Nanobody design against an EfeO-type cupredoxin-like protein

The target is an EfeO-type cupredoxin-like domain-containing protein from Alphaproteobacteria.

Target sequence: MLYFMICALAAALPAYAGGFVEVDLIIKDHKFHPETLKLPAGKKIRITVHNQDSTIEEFESIDLKREKIVLGNSKARVILAPLKPGTYKFFGEFHEETAQGKIVVEQETGKDV

Starting nanobody, numbered sequentially along the chain: QVQLQESGGGLVQPGGSLRLSCAASGFTLDSVLDSWVRQAPGEGREWVSSILVSSGRTFYAKSVKGRFTIARDNVKNTLYLLMDSLKSDDTAVYYCAKQHDDDDYFGISWGQGTQVTVSS

A model of the two together, with the target as the first chain:
Amino acid sequence: MLYFMICALAAALPAYAGGFVEVDLIIKDHKFHPETLKLPAGKKIRITVHNQDSTIEEFESIDLKREKIVLGNSKARVILAPLKPGTYKFFGEFHEETAQGKIVVEQETGKDV
Amino acid sequence: QVQLQESGGGLVQPGGSLRLSCAASGFTLDSVLDSWVRQAPGEGREWVSSILVSSGRTFYAKSVKGRFTIARDNVKNTLYLLMDSLKSDDTAVYYCAKQHDDDDYFGISWGQGTQVTVSS
Repeated sequence: MLYFMICALAAALPAYAGGFVEVDLIIKDHKFHPETLKLPAGKKIRITVHNQDSTIEEFESIDLKREKIVLGNSKARVILAPLKPGTYKFFGEFHEETAQGKIVVEQETGKDV
Repeated sequence: QVQLQESGGGLVQPGGSLRLSCAASGFTLDSVLDSWVRQAPGEGREWVSSILVSSGRTFYAKSVKGRFTIARDNVKNTLYLLMDSLKSDDTAVYYCAKQHDDDDYFGISWGQGTQVTVSS
């Protein structure tokens, strides 16, 4: 009885707004962690960029047409529309020699066999 | 989307002062972080200063701290940079940037730039 009502309440929550794959990206010692971010194709992505340095940084990608300043000891969110499989570079312009990274987008394989 | 225009640049002697302004034309867009960024010829962009719109908290690059002051006029929606004790190393095009942090909008609106030249 009670078990059935709990399941019914959980099923009533709409999923219409929850279309993001959530990921974290860390700036520390003027580098991105991880340097390579693996993401699924065809999904909306929300990246939370956590700057753990005291110095300002940026998430910048020409490939993604995204640019976001991230103050020291702060965070910012970067939203990506669904992407095709491929590699999308990003960098931090304020420490460009060290703050380098890439997003690798892959299609899931072998699921329909 | 937002058209931003800087003004107040020019030619100034070392030790001089300038006041830069940045105004949005015909459109009011809420921002969460406003910044000044500069670019010298043949160089990458260099962050100068930022201000958090909600709190008014300010941040400065080490190279300009104590000499430059960032401010906002929230009524006019105008961003300012007061530059004192100018040096030849401050010669650059200065851009304002307004960062929007809406879940549906992800970007920075950039101004057209204003030239600051500090003659030796």

Nothing here is measured; all structures and effects on binding are predicted.

1. When D101E, D102G and F106D are introduced into the binder's CDR3, predicted binding improves greatly. F106 only grazes target R66, whereas D106 forms a salt bridge with target K68, rests against target I79 and hydrogen-bonds to its backbone. Position 101 trades its salt bridge with K68 for one with target R77, and G102 brushes I79 where D102 had no stable contact. Acidic side chains appear to suit this basic patch. All three changes are carried forward.

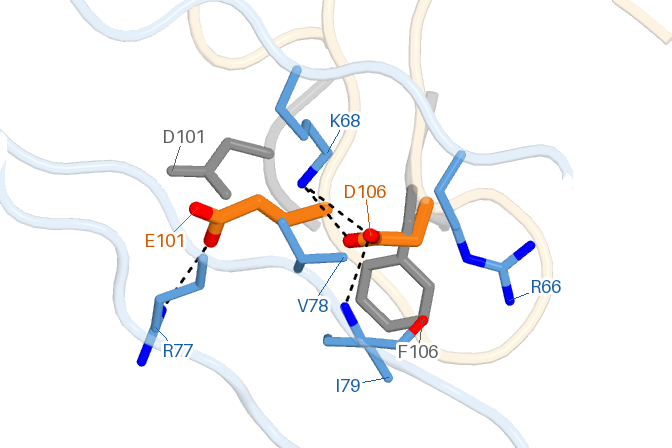
F106D and D101E with target R66, K68, R77 and I79, with old side chains gray, new ones orange and target residues blue. These views use one predicted model apiece and draw its polar contacts as dashes; the text goes by what most predictions agree on, which may be fewer bonds.

2. Introducing Q99I, D106V and G107H sharply lowers predicted affinity. The candidate cannot be placed reliably and is dropped. Binder Q99 normally lies against target K68 and I69 and hydrogen-bonds to the I69 backbone. Isoleucine and valine cannot replace the polar bonds of Q99 and D106, and histidine may crowd the spot where G107 skims target E67 and K68.

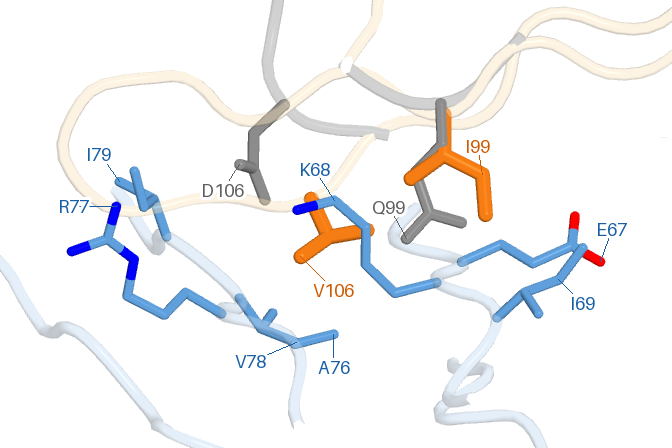
D106V and Q99I, overlaid on the earlier pose, with target K68, I69 and I79.

3. Per the model, L29S, H100Y and I108L enhance recognition of the target. Position 29 still makes no lasting contact, and position 100 keeps its backbone hydrogen bond to target K68. Binder L108 gives up packing against K68, stays against target E67 and I69, and adds a backbone-to-backbone hydrogen bond with E67. Binder E101 gains a bond to the target R77 backbone, and D106 gains a salt bridge and a backbone hydrogen bond to target R66, while binder R45 leaves target E93. This suggests a better-seated CDR3, and the candidate becomes the best design so far.

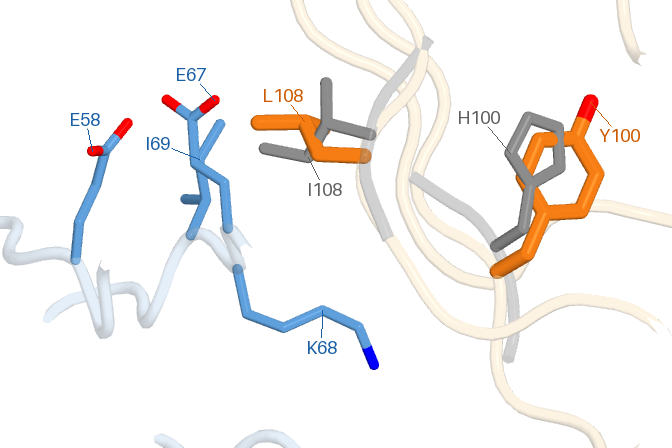
I108L and H100Y with target E67, K68 and I69.

4. The G102D, D106W and L108I changes badly hurt predicted binding. W106 merely brushes target R66 and E67, without the aspartate's salt bridges or hydrogen bonds. Binder I108 loses the backbone bond to E67, D102 has no stable partner, and E101 lets go of target R77. A bulky neutral ring seems a poor substitute for the charge, though the two reversions may contribute. None is kept.

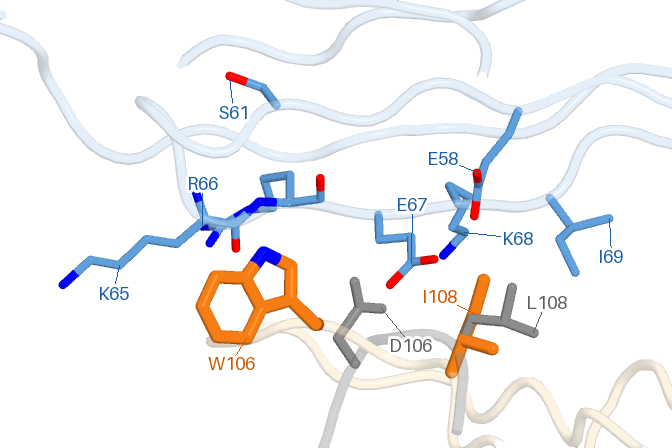
D106W and L108I with target R66, E67, K68 and I69, the old binder overlaid on the new pose.

5. With S35M, Q99Y and Y100W, the binder is predicted to hold the target far less firmly. No dependable pose emerges, and the candidate is set aside. All three side chains grow, and since binder S35 and Q99 both sit by target I69, crowding there is plausible, as is loss of the glutamine's hydrogen bond.

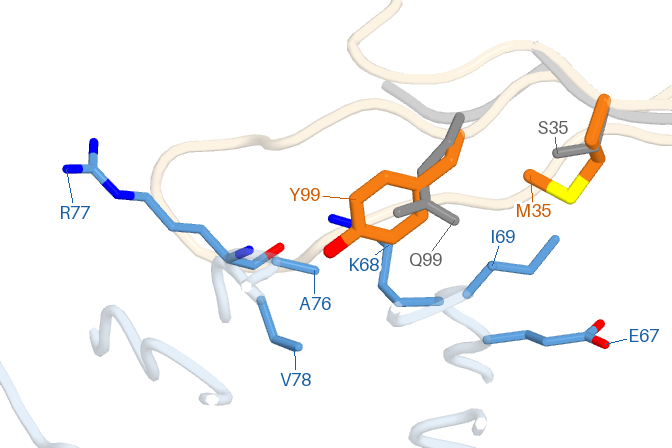
Q99Y and S35M, overlaid on the earlier pose, with target E67, K68 and I69.

6. When F59W and D106F enter the best design so far, predicted binding is greatly weakened. In CDR2, W59 lies against target L71 just as F59 does. F106 rests on target R66 but lacks the aspartate's polar bonds, and binder E101 and L108 lose their hydrogen bonds to the target backbone. The losses cluster in CDR3, making D106F the likelier cause. Both changes are discarded.

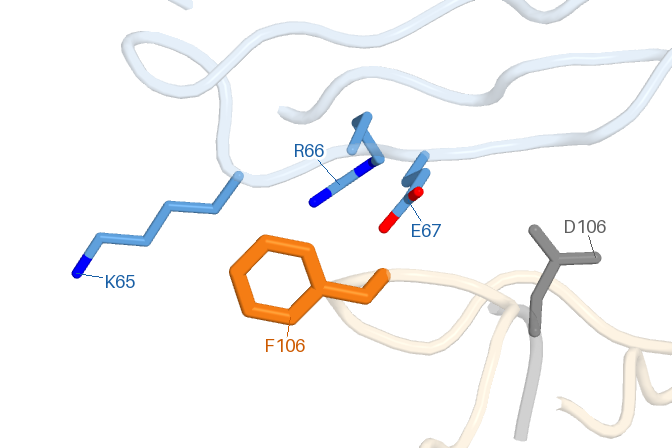
D106F with target K65, R66 and E67, the old binder overlaid on the new pose.

7. Introducing Y100F, D103S and D106I greatly lowers computed affinity. The candidate has no trustworthy placement and is not kept. It removes the charges that pair binder D103 with target K44 and binder D106 with target R66 and K68. These probably matter more than the hydroxyl of Y100, which bonds through its backbone.

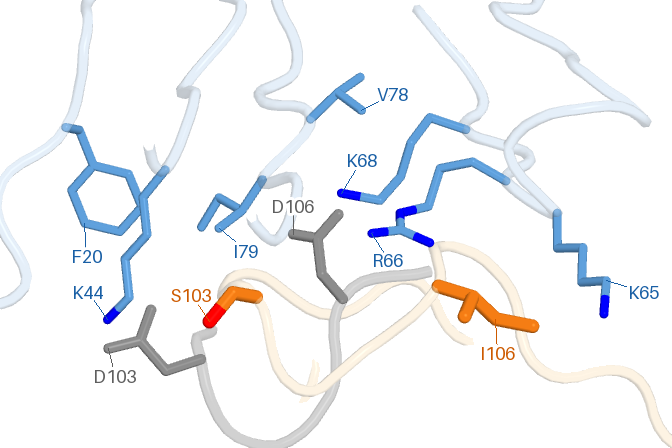
D106I and D103S, overlaid on the earlier pose, with target K44, R66, K68 and I79.

8. Per the model, D106G and L108I severely impair recognition. The binding geometry is uncertain, and neither change is retained. Glycine removes the carboxylate facing target R66 and K68 and may loosen the loop, while isoleucine at 108 has so far lacked the backbone bond to target E67.

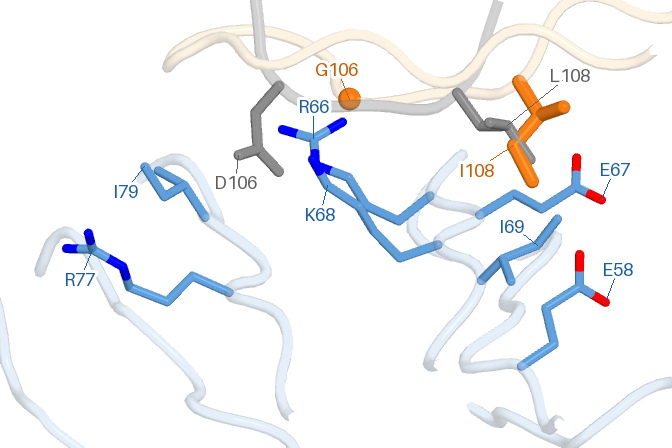
D106G and L108I with target R66, E67, K68 and I69.

9. The L33H, Y100R and G102P changes hurt predicted binding badly. The candidate is dropped, and without a reliable complex any explanation is tentative. Histidine puts a polar ring where CDR1 residue L33 meets the hydrophobic target residues I69 and L71. Arginine brings positive charge near target K68, and proline may distort CDR3 beside target I79.

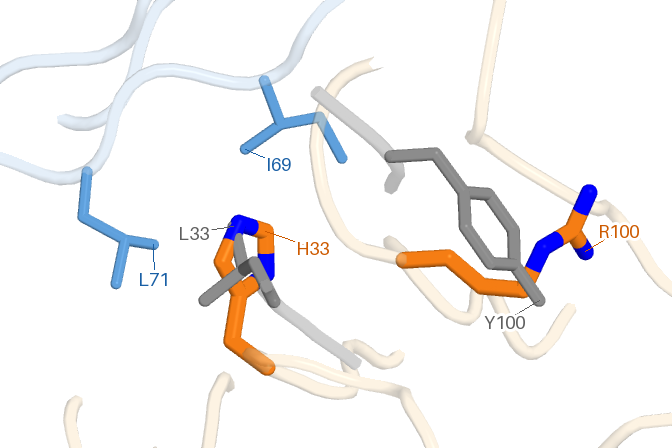
L33H and Y100R with target I69 and L71.

10. With Q99W, E101W and G102Y, the binder is expected to hold the target much less firmly. No convincing pose is found, and the changes are rejected. Large aromatics replace a glycine and the side chains that hydrogen-bond to the target backbone at I69 and R77, probably costing both those bonds and the loop's fit.

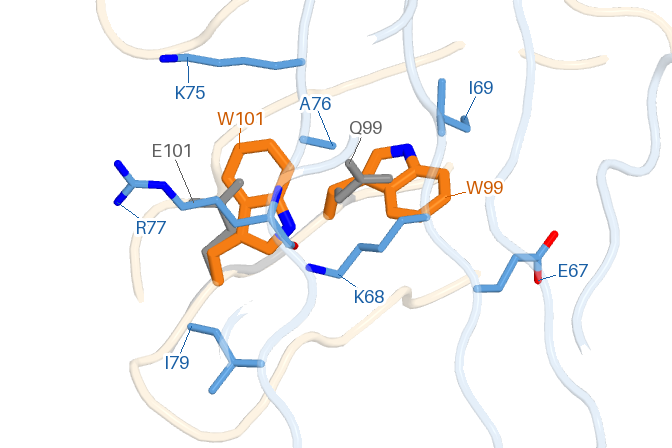
E101W and Q99W, overlaid on the earlier pose, with target K68, I69 and R77.

11. When L33Y, D106P and L108I are introduced, modelled binding is much weaker. The binder's position is unresolved, and the best design so far stands. Proline has neither the charge nor the backbone NH of aspartate, tyrosine may be too large beside target I69 and L71, and isoleucine may again forfeit the bond to target E67.

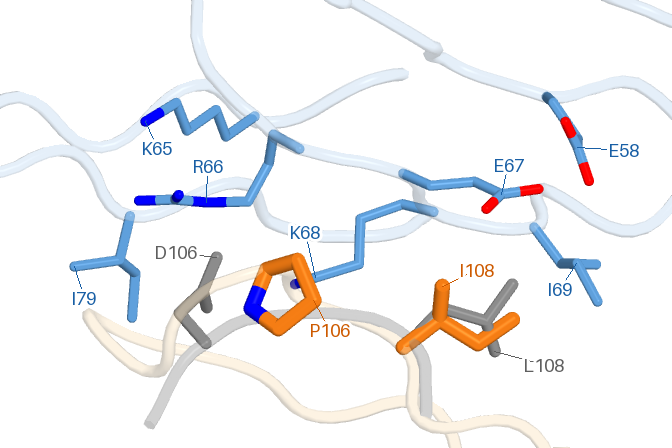
D106P and L108I, overlaid on the earlier pose, with target R66, E67, K68 and I69.

12. Introducing F59L, Y100E and E101Q steeply lowers predicted affinity. L59 still meets target L71, and E100 keeps the backbone bond to target K68. However, Q101 only skims target K68 and R77, losing the glutamate's hydrogen bond. Binder D106 also loses its bonds to target R66, and L108 its backbone bond to target E67, which suggests that the CDR3 contacts depend on one another. The candidate is discarded.

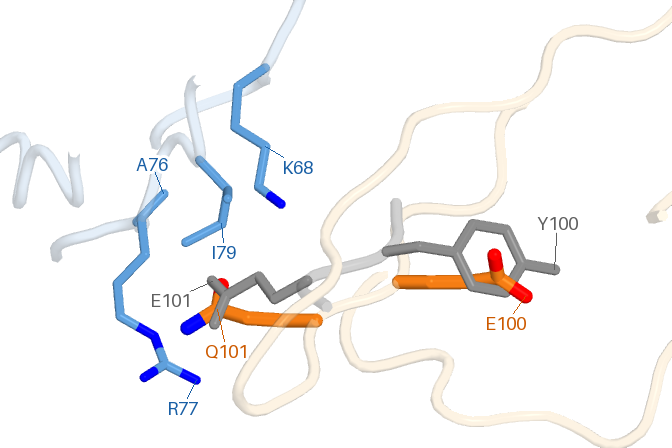
E101Q and Y100E with target K68, R77 and I79.

13. Per the model, L52F and S54D in CDR2 enhance recognition. L52 makes no lasting contact, but F52 reaches target L71, joining binder L33 and F59 around that hydrophobic side chain. Position 54 has no stable partner before or after, so the new ring is the likelier contributor, though it is not tested alone. Both changes are carried forward.

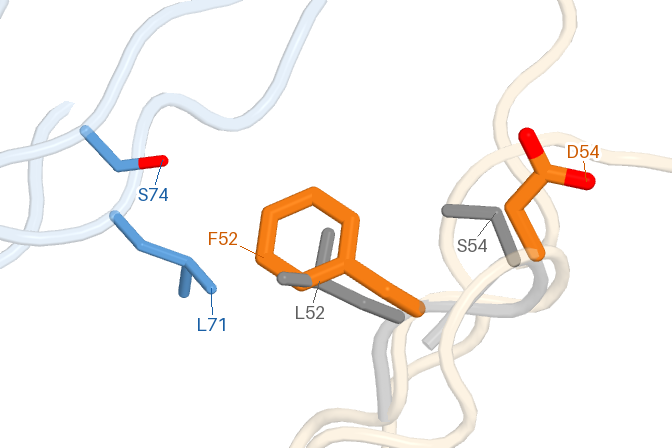
L52F and S54D with target L71 and S74.

14. The Y100W and D106E changes greatly hurt predicted binding. Yet W100 keeps the backbone bond to target K68, E106 reproduces the aspartate's interactions with target R66, K68, V78 and I79, and binder R45 regains target E93. The contacts do not explain this result. Neither change is kept.

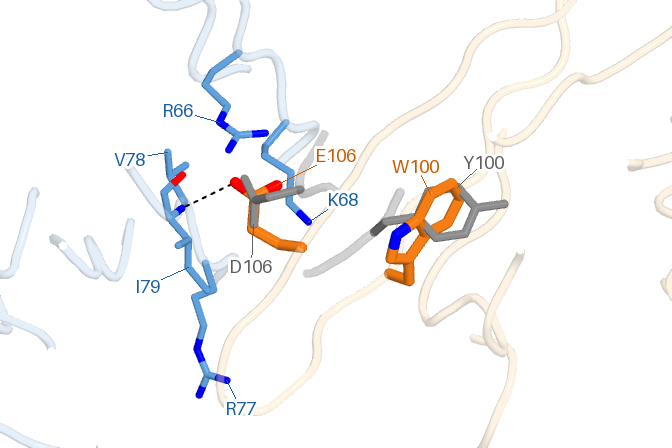
D106E and Y100W with target R66, K68, V78 and I79.

15. With Q99V and D103W, the binder's predicted hold on the target is far weaker. The candidate has no well-defined pose and is dropped. Valine cannot make the glutamine's hydrogen bond to target I69, and tryptophan may not fit where D103 now lightly touches target F20, K44 and I79.

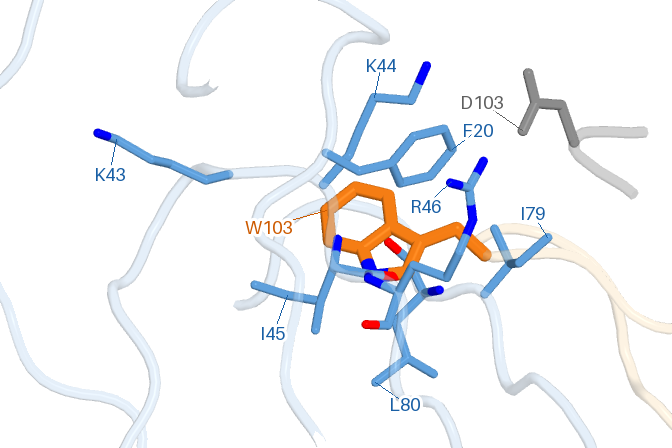
D103W, overlaid on the earlier pose, with target F20, K44 and I79.

16. When Q99E, E101D and D106G are introduced, predicted binding is severely weakened. The complex cannot be modelled with confidence, and the changes are rejected. Glutamate at 99 lacks the amide that can donate a hydrogen bond to target I69, aspartate at 101 may fall short of target R77, and glycine at 106 cannot form salt bridges.

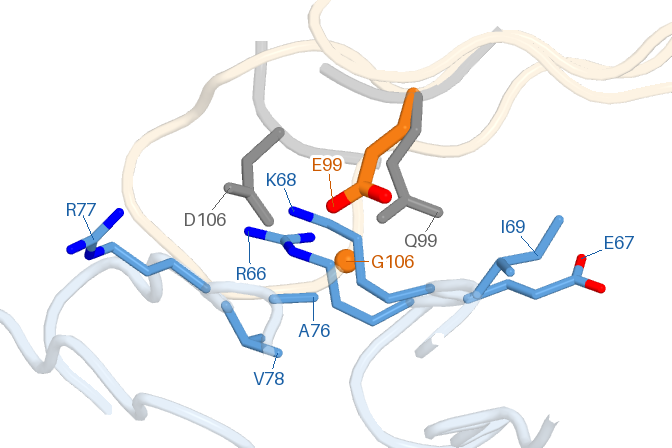
Q99E and D106G, overlaid on the earlier pose, with target R66, K68, I69 and R77.

The best design overall is candidate 13, which carries L29S, L52F, S54D, H100Y, D101E, D102G, F106D and I108L. It is predicted to bind far better than the starting nanobody, with a confidently modelled interface.

Final sequence: QVQLQESGGGLVQPGGSLRLSCAASGFTSDSVLDSWVRQAPGEGREWVSSIFVDSGRTFYAKSVKGRFTIARDNVKNTLYLLMDSLKSDDTAVYYCAKQYEGDDYDGLSWGQGTQVTVSS

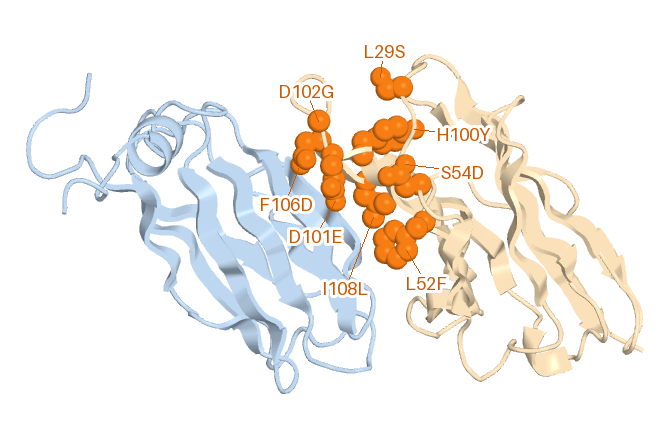
The final complex, with the target pale blue, the binder pale orange and side chains that differ from the start as orange spheres.

The predictions favor a CDR3 that hydrogen-bonds to the backbone of the target's strands and complements their positive charge. Aspartate at binder position 106 pairs with target R66 and K68 and bonds to I79, glutamate at 101 bonds to R77, and glutamine at 99 bonds to I69. Binder Y100 and L108 add backbone bonds to target K68 and E67, and framework W110 also engages E67. Around target L71, the predictions favor hydrophobic side chains, supplied by binder L33, W47, F52 and F59.

They disfavor replacing binder D106 or Q99, adding bulky aromatics along CDR3, and putting polar rings at position 33. Even the candidate with glutamate at 106 fares poorly, so keeping the charge is no guarantee. Because every candidate combines changes, these preferences are inferred from recurring patterns and modelled contacts.